The target is DNA polymerase III subunit chi, from unclassified Betaproteobacteria.

Target sequence: MTRVDFYFNVSNQLSFACRLIRKVYYDSTINCWEPMLVFCSDKNKLNDFNELLYSFSSLDFLPHIEIGDQLEGKTPIILSQNPWIPVLPRRAKLLLNLDNKICQSFCSFDRVVELVGNMETEKLPAREKFVFYKNRGFEIHNHDIHGKA

Starting minibinder: SKERDELFVKEILALMGVKPTKKNRILAKNILKMVQGYVDFVKDFEKKDQEEGLKQLLRKVRKGQGLDEEEFKKAKKAVIKISKIMIKLAKQ

This is the structural model for those sequences.
Amino acid sequence: MTRVDFYFNVSNQLSFACRLIRKVYYDSTINCWEPMLVFCSDKNKLNDFNELLYSFSSLDFLPHIEIGDQLEGKTPIILSQNPWIPVLPRRAKLLLNLDNKICQSFCSFDRVVELVGNMETEKLPAREKFVFYKNRGFEIHNHDIHGKA
Amino acid sequence: SKERDELFVKEILALMGVKPTKKNRILAKNILKMVQGYVDFVKDFEKKDQEEGLKQLLRKVRKGQGLDEEEFKKAKKAVIKISKIMIKLAKQ
């Protein structure tokens, strides 16, 4: 059953997402990797994230593609604008949601990561997501990043 | 190994056509590390898919090291050559 992890007080959503993806990538052995899917319906934001994956670290090569690319099925980090994600060649276990709405295919994943920044405009969409998951009986884990150095 | 890594750093510097300054040695070491990550990703792929992955590596080198056009032109030559060598070695 899908587990939902909410990270609150995330001052820079895209930078935090890059670090989380890197941690998950290196926690998996390269020979036993399981795909991660990043969802964002906003093309400009997803393009910014794509570029940030190249630049946020001077050294870490994190192979990533958009859905439909030649290396689909061989790449551990997959970016998508489509909330109705088709069956992947390898089952992705983690969904990183960069959108302010629920990803409609979220039930296909073992784990969903939701990020909530500091801005007041992020609070209502985040609350709506939290209520959505809670009312449907999903396991929710909350992580307050603000108090962490 | 450290000895093998140092040989690759020297070869990267030579392929870039640059003096072995402290800055250039750091760049060559960083390139080597990124190439190692790329090789781990593509070593078992067919050549066509290795070449597609190489485009990602080149973009990573340029953006991760903040290289301008002239710096990247030199680094690109080294990245391509060293990647082919290291893939061949990884298949032994």

All structures and effects on binding here were computed from a model's assessment of the interface, not measured.

## Variant 1

The binder's Tyr38 was mutated to Val, Asp49 to Gln and Gly64 to Thr. On the target, Tyr38 had rested against Phe61, and Asp49 had made a salt bridge with Lys74 and a hydrogen bond to Gln70. Binding was predicted to weaken sharply. Gln49 lost both polar links, and Val38, though still touching Phe61, probably covered it less well than a ring.

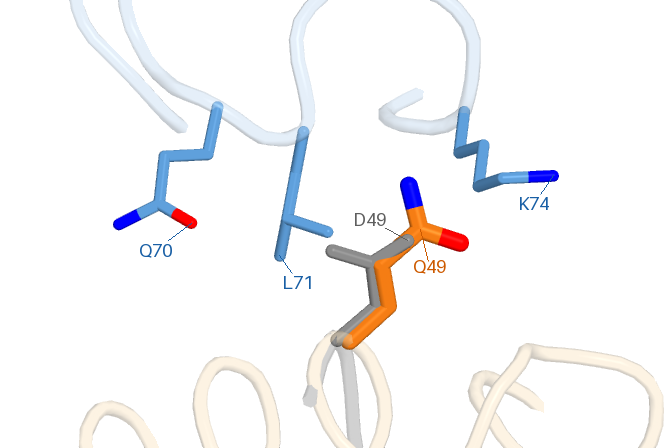
Asp49 to Gln beside target Gln70, Leu71 and Lys74, with the old side chain gray, the new one orange and target residues blue. Dashes in these pictures mark polar contacts in a single prediction; the discussion ignores those that don't recur across predictions.

## Variant 2

The starting design, still the current lead, received Phe45 to Leu, Asp49 to Asn, Gly53 to Thr and Lys63 to Val. Asp49 and Lys63 had paired with target Lys74 and Glu51. Predicted binding barely moved. Both salt bridges went, but Thr53 reached target Phe61 and binder Arg59 took over Glu51, perhaps compensating.

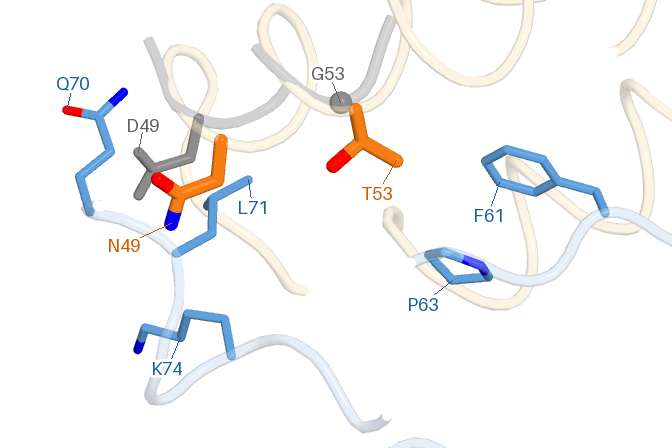
Asp49 to Asn and Gly53 to Thr near target Phe61, Leu71 and Lys74.

## Variant 3

Next came Gly37 to Trp, Leu57 to Tyr, Arg59 to Trp and Lys60 to Val. Leu57 had touched target Phe61, and Lys60 had hydrogen-bonded to the target backbone at Tyr54, Ser57 and Asp60. The set was predicted to weaken binding greatly, and no reliable bound structure emerged. Valine cannot make those bonds, and three bulkier side chains may have crowded the site.

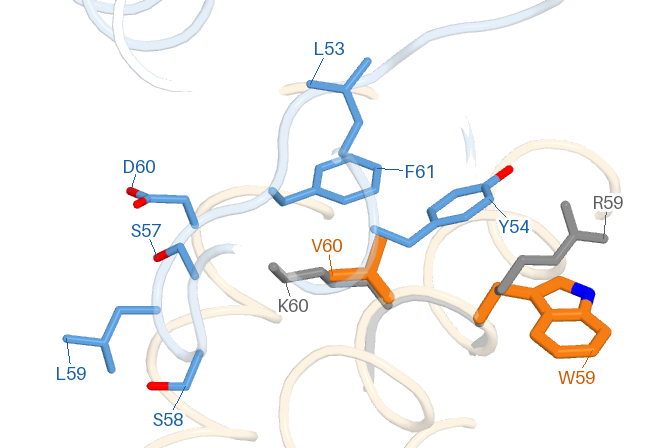
Lys60 to Val and Arg59 to Trp near target Tyr54, Asp60 and Phe61.

## Variant 4

This variant combined Met34 to Ile, Tyr38 to Arg, Asp40 to Asn and Leu57 to Arg. Met34 had touched target Leu59, Asp40 target Ile30, and the other two Phe61. Predicted binding fell steeply, leaving the binder's placement uncertain. Two positive charges where Phe61 had met largely nonpolar partners were a plausible cause.

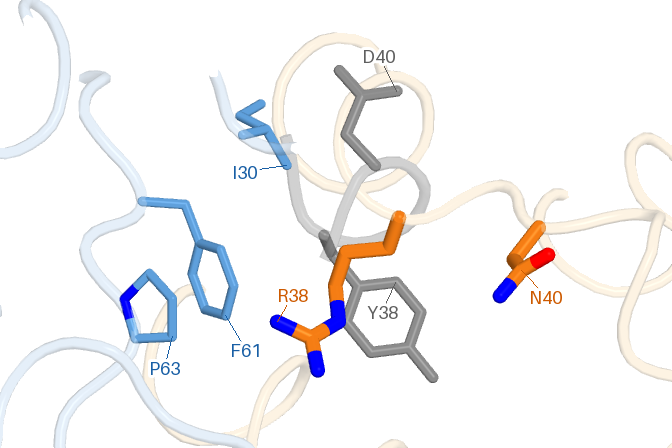
Asp40 to Asn and Tyr38 to Arg, overlaid on the earlier design's pose, near target Ile30, Phe61 and Pro63.

## Variant 5

Tyr38 was changed to Asn, Phe41 to His and Asp49 to Ile. Both rings had met target Phe61, with Phe41 also spanning Pro63, Leu71 and Thr75, while Asp49 had paired with target Lys74. Much weaker binding was predicted, without a trustworthy pose. Tyr38 had now been replaced in three heavy losses, suggesting that it mattered, though it never changed alone.

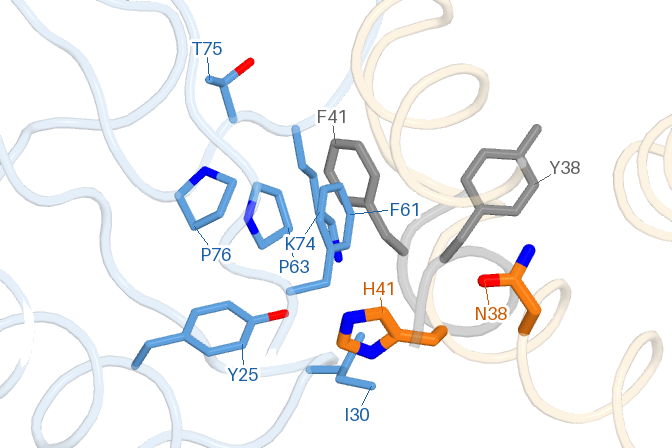
Phe41 to His and Tyr38 to Asn near target Phe61, Pro63 and Thr75.

## Variant 6

The mutations were Asp49 to Gln, Glu52 to Leu, Gln56 to His and Gln65 to His. Glu52 had sat near the target's like-charged Asp69, and Gln56 had bonded to the backbone of target His64. The variant was predicted to leave binding about the same. His56 bonded to target Tyr54 instead, and removing the repulsion may have offset the lost Asp49 salt bridge. Gln49 was evidently tolerable here, casting suspicion on its companions in variant 1.

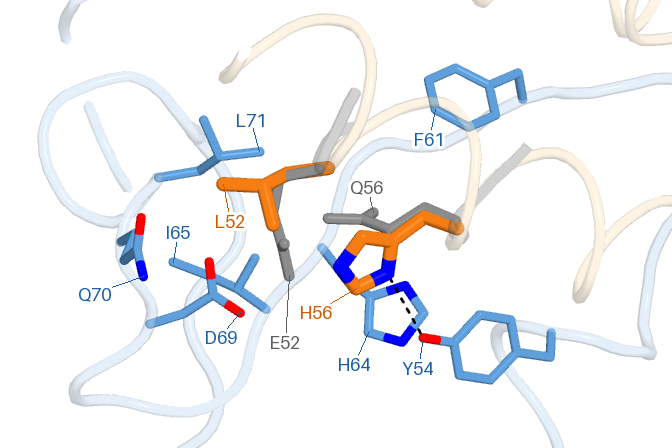
Gln56 to His and Glu52 to Leu near target Tyr54, His64 and Asp69.

## Variant 7

Gln56 was mutated to Glu, Leu57 to Phe and Lys63 to Glu. The first two had touched target Phe61, and Lys63 had paired with target Glu51. Together they were predicted to weaken binding. Phe57 kept its contact, but Glu56 traded the His64 backbone for target Tyr54. Since Val63 had been tolerated, an acid near Glu51 may have cost more than simply losing the salt bridge.

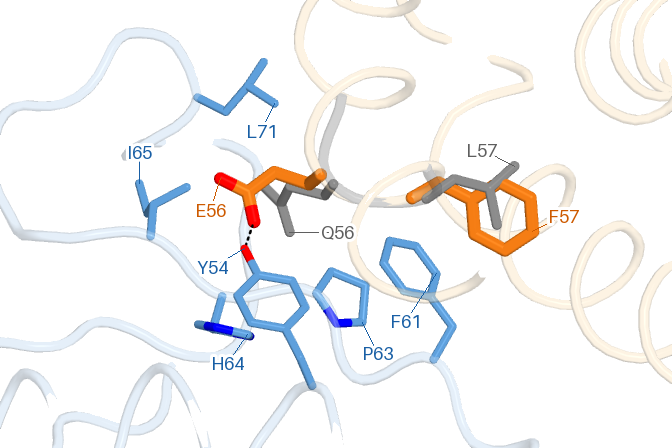
Gln56 to Glu and Leu57 to Phe near target Tyr54, Phe61 and His64.

## Variant 8

This variant carried Phe41 to His, Gly53 to Met, Lys60 to Gln and Gly64 to Ser. The glycines had hardly reached the target, whereas Phe41 had covered its Phe61 and Pro63, and Lys60 had bonded to its backbone. The combination was predicted to strengthen binding and became the current lead.

Met53 now lay against target Phe61, Pro63 and Leu71, probably filling space that glycine had left empty. His41 and Gln60 hydrogen-bonded to the target backbone at Lys74 and Leu62, respectively, and Ser64 met target Ser55. No single mutation could be credited.

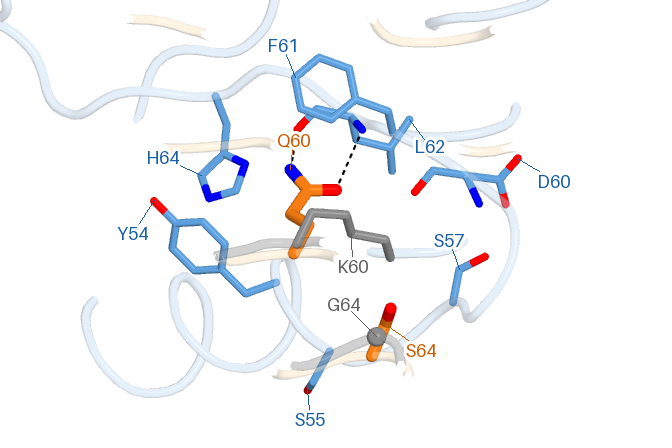
Lys60 to Gln and Gly64 to Ser near target Tyr54, Ser55 and Leu62.

## Variant 9

The new lead received Asp40 to Glu, His41 to Met, Leu57 to Tyr and Ser64 to Lys. His41 had bonded to the backbone of target Lys74, and Ser64 had touched target Ser55. The prediction was for weaker binding. Lys64 gained contacts from target Tyr54 through Ser57, but these may not have made up for losing the His41 bond or enlarging Leu57 beside target Phe61.

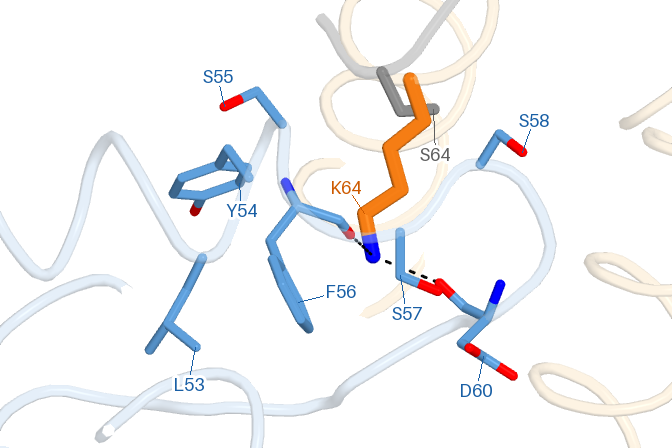
Ser64 to Lys near target Tyr54, Ser55, Phe56, Ser57 and Asp60.

## Variant 10

Here the mutations were Lys33 to Phe, Phe45 to Leu and Gln56 to Ile. On the target, these residues had touched Leu59, Lys74 and the area around His64, respectively. No clear change in binding was predicted. Phe33 still met Leu59, Leu45 only grazed Lys74, and Ile56 kept only target Phe61, so the hydrogen bonds of Gln56 seemed dispensable in this combination.

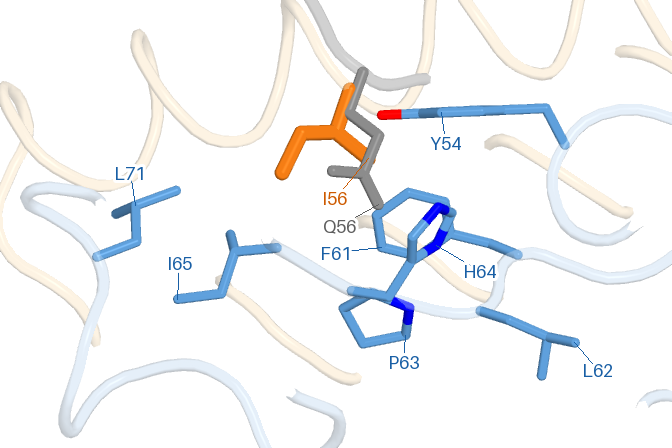
Gln56 to Ile near target Tyr54, Phe61, Pro63 and His64.

## Variant 11

Val42 was changed to Thr, Glu52 to Gln and Gln56 to Asp. Val42 had lacked a steady contact, Glu52 had touched target Leu71, and Gln56 had spanned target Tyr54, Phe61, Pro63 and His64. This was predicted to weaken binding. Gln52 kept Leu71, but Asp56 scarcely reached the target. Alongside variant 7, this suggested that acids suited position 56 poorly.

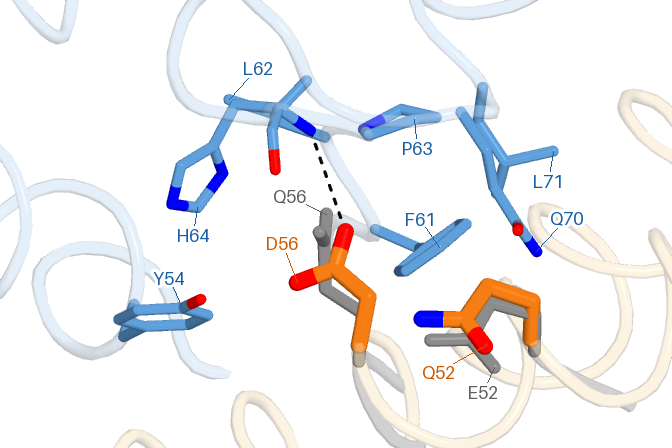
Gln56 to Asp and Glu52 to Gln near target Tyr54, His64 and Leu71.

## Variant 12

The next set was Met34 to His, His41 to Ser and Phe45 to Asp. Met34 had lain along target Ser58 to Asp60, His41 against target Pro63, and Phe45 against target Lys74. Binding was predicted to weaken severely, and the complex could not be modelled with confidence. Smaller or more polar side chains probably removed too much packing at once.

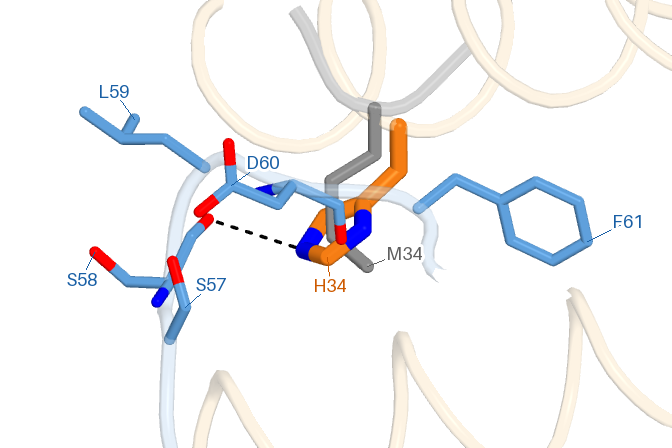
Met34 to His near target Ser58, Leu59, Asp60 and Phe61.

## Variant 13

Met34 was mutated to Leu, Glu52 to Lys and Gln65 to Asn. Met34 had followed the target loop around Leu59, Glu52 had touched target Leu71, and Gln65 had bonded to the backbone of target Ser58. Stronger binding was predicted, making this the current lead.

Leu34 added target Phe61 to its contacts. Lys52 formed a salt bridge with target Asp69, turning the starting design's repulsion into attraction, and binder Arg59 paired with target Glu51. These gains apparently outweighed Asn65 losing the backbone bond.

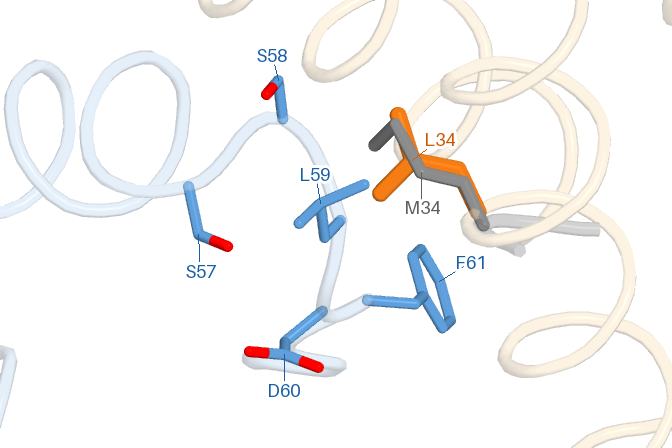
Met34 to Leu beside the target loop from Ser57 to Phe61.

## Variant 14

That lead received Leu34 to Phe, His41 to Met and Lys52 to Arg. Leu34 had covered target Ser58 to Phe61, His41 had bonded to the backbone of target Lys74, and Lys52 had paired with target Asp69. These mutations were predicted to weaken binding. Phe34 and Arg52 kept their partners, so the likelier costs were the missing His41 bond, as in variant 9, and two backbone bonds lost by binder Gln60.

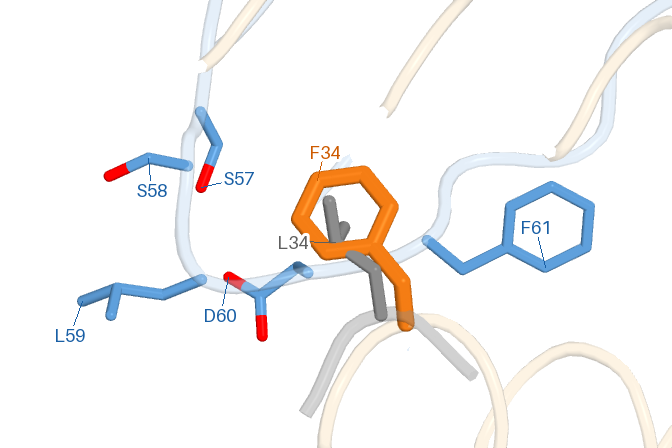
Leu34 to Phe near target Ser58, Leu59, Asp60 and Phe61.

## Variant 15

His41 was changed to Tyr, Arg59 to Phe and Asn65 to Lys. His41 had touched target Phe61, Pro63 and Lys74, Arg59 had paired with target Glu51, and Asn65 had grazed target Ser58. A large drop in binding was predicted. Tyr41 kept the Lys74 backbone bond but left Phe61, Phe59 lost the salt bridge, and binder Gln60 released target Leu62. These losses did not clearly explain so large an effect.

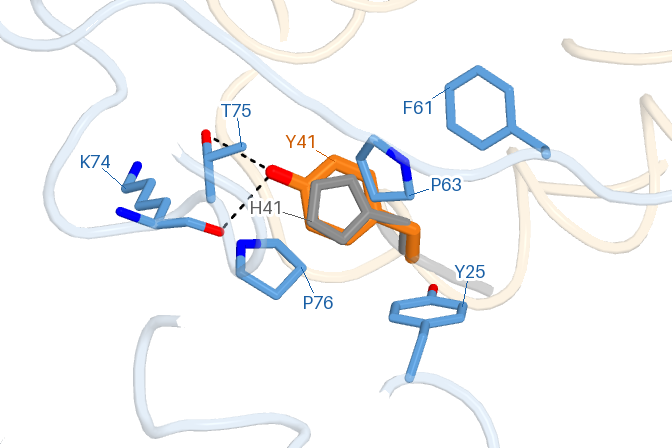
His41 to Tyr near target Phe61, Pro63, Lys74 and Thr75.

## Variant 16

This variant combined Lys33 to Met, Leu34 to Asn, Met53 to Leu and Arg59 to Met. Lys33 had touched target Leu59, Leu34 and Met53 had both met target Phe61, and Arg59 had paired with target Glu51. Predicted binding weakened. Asn34 made only a backbone bond to target Ser58, Leu53 kept only target Leu71, and the salt bridge disappeared. Thinner packing around Phe61 probably contributed.

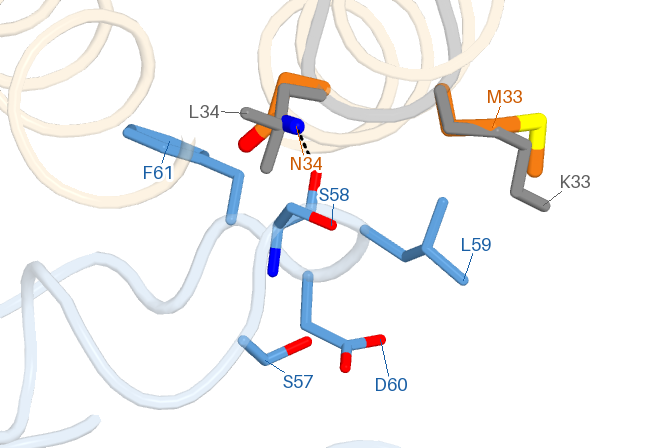
Leu34 to Asn and Lys33 to Met near target Ser58, Leu59 and Phe61.

## The final design

Variant 13, which retained the mutations of variant 8, was the best overall. It was predicted to bind far more strongly than the start, with a confidently modelled interface.

Final sequence: SKERDELFVKEILALMGVKPTKKNRILAKNILKLVQGYVDHVKDFEKKDQEKMLKQLLRQVRKSNGLDEEEFKKAKKAVIKISKIMIKLAKQ

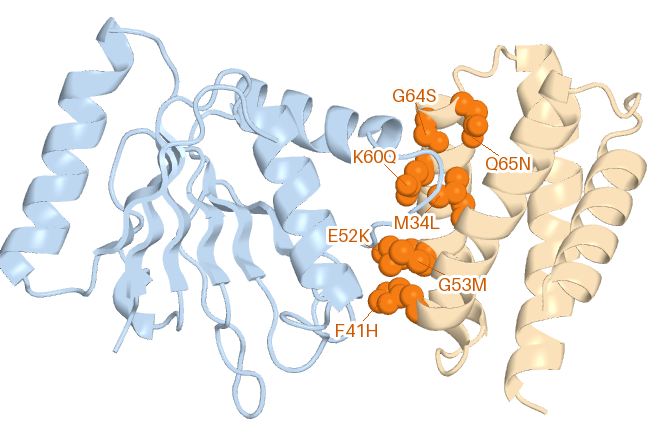
The final complex, with the target pale blue, the binder pale orange and side chains differing from the start as orange spheres.

Although no mutation was tested alone, the predictions favored surrounding target Phe61 and its neighbours with largely nonpolar side chains: binder Leu34, Tyr38, Met53 and Leu57. They also favored side chains that could hydrogen-bond to the target backbone while packing closely, namely His41 and Gln60. Preferred charges complemented the target, with Lys52 facing Asp69, Arg59 and Lys63 facing Glu51, and the more replaceable Asp49 facing Lys74.

The predictions argued against replacing Tyr38, Leu57 or Arg59, putting polar residues at binder position 34 or acids at 56 and 63, and exchanging His41 for Met, Ser or Tyr.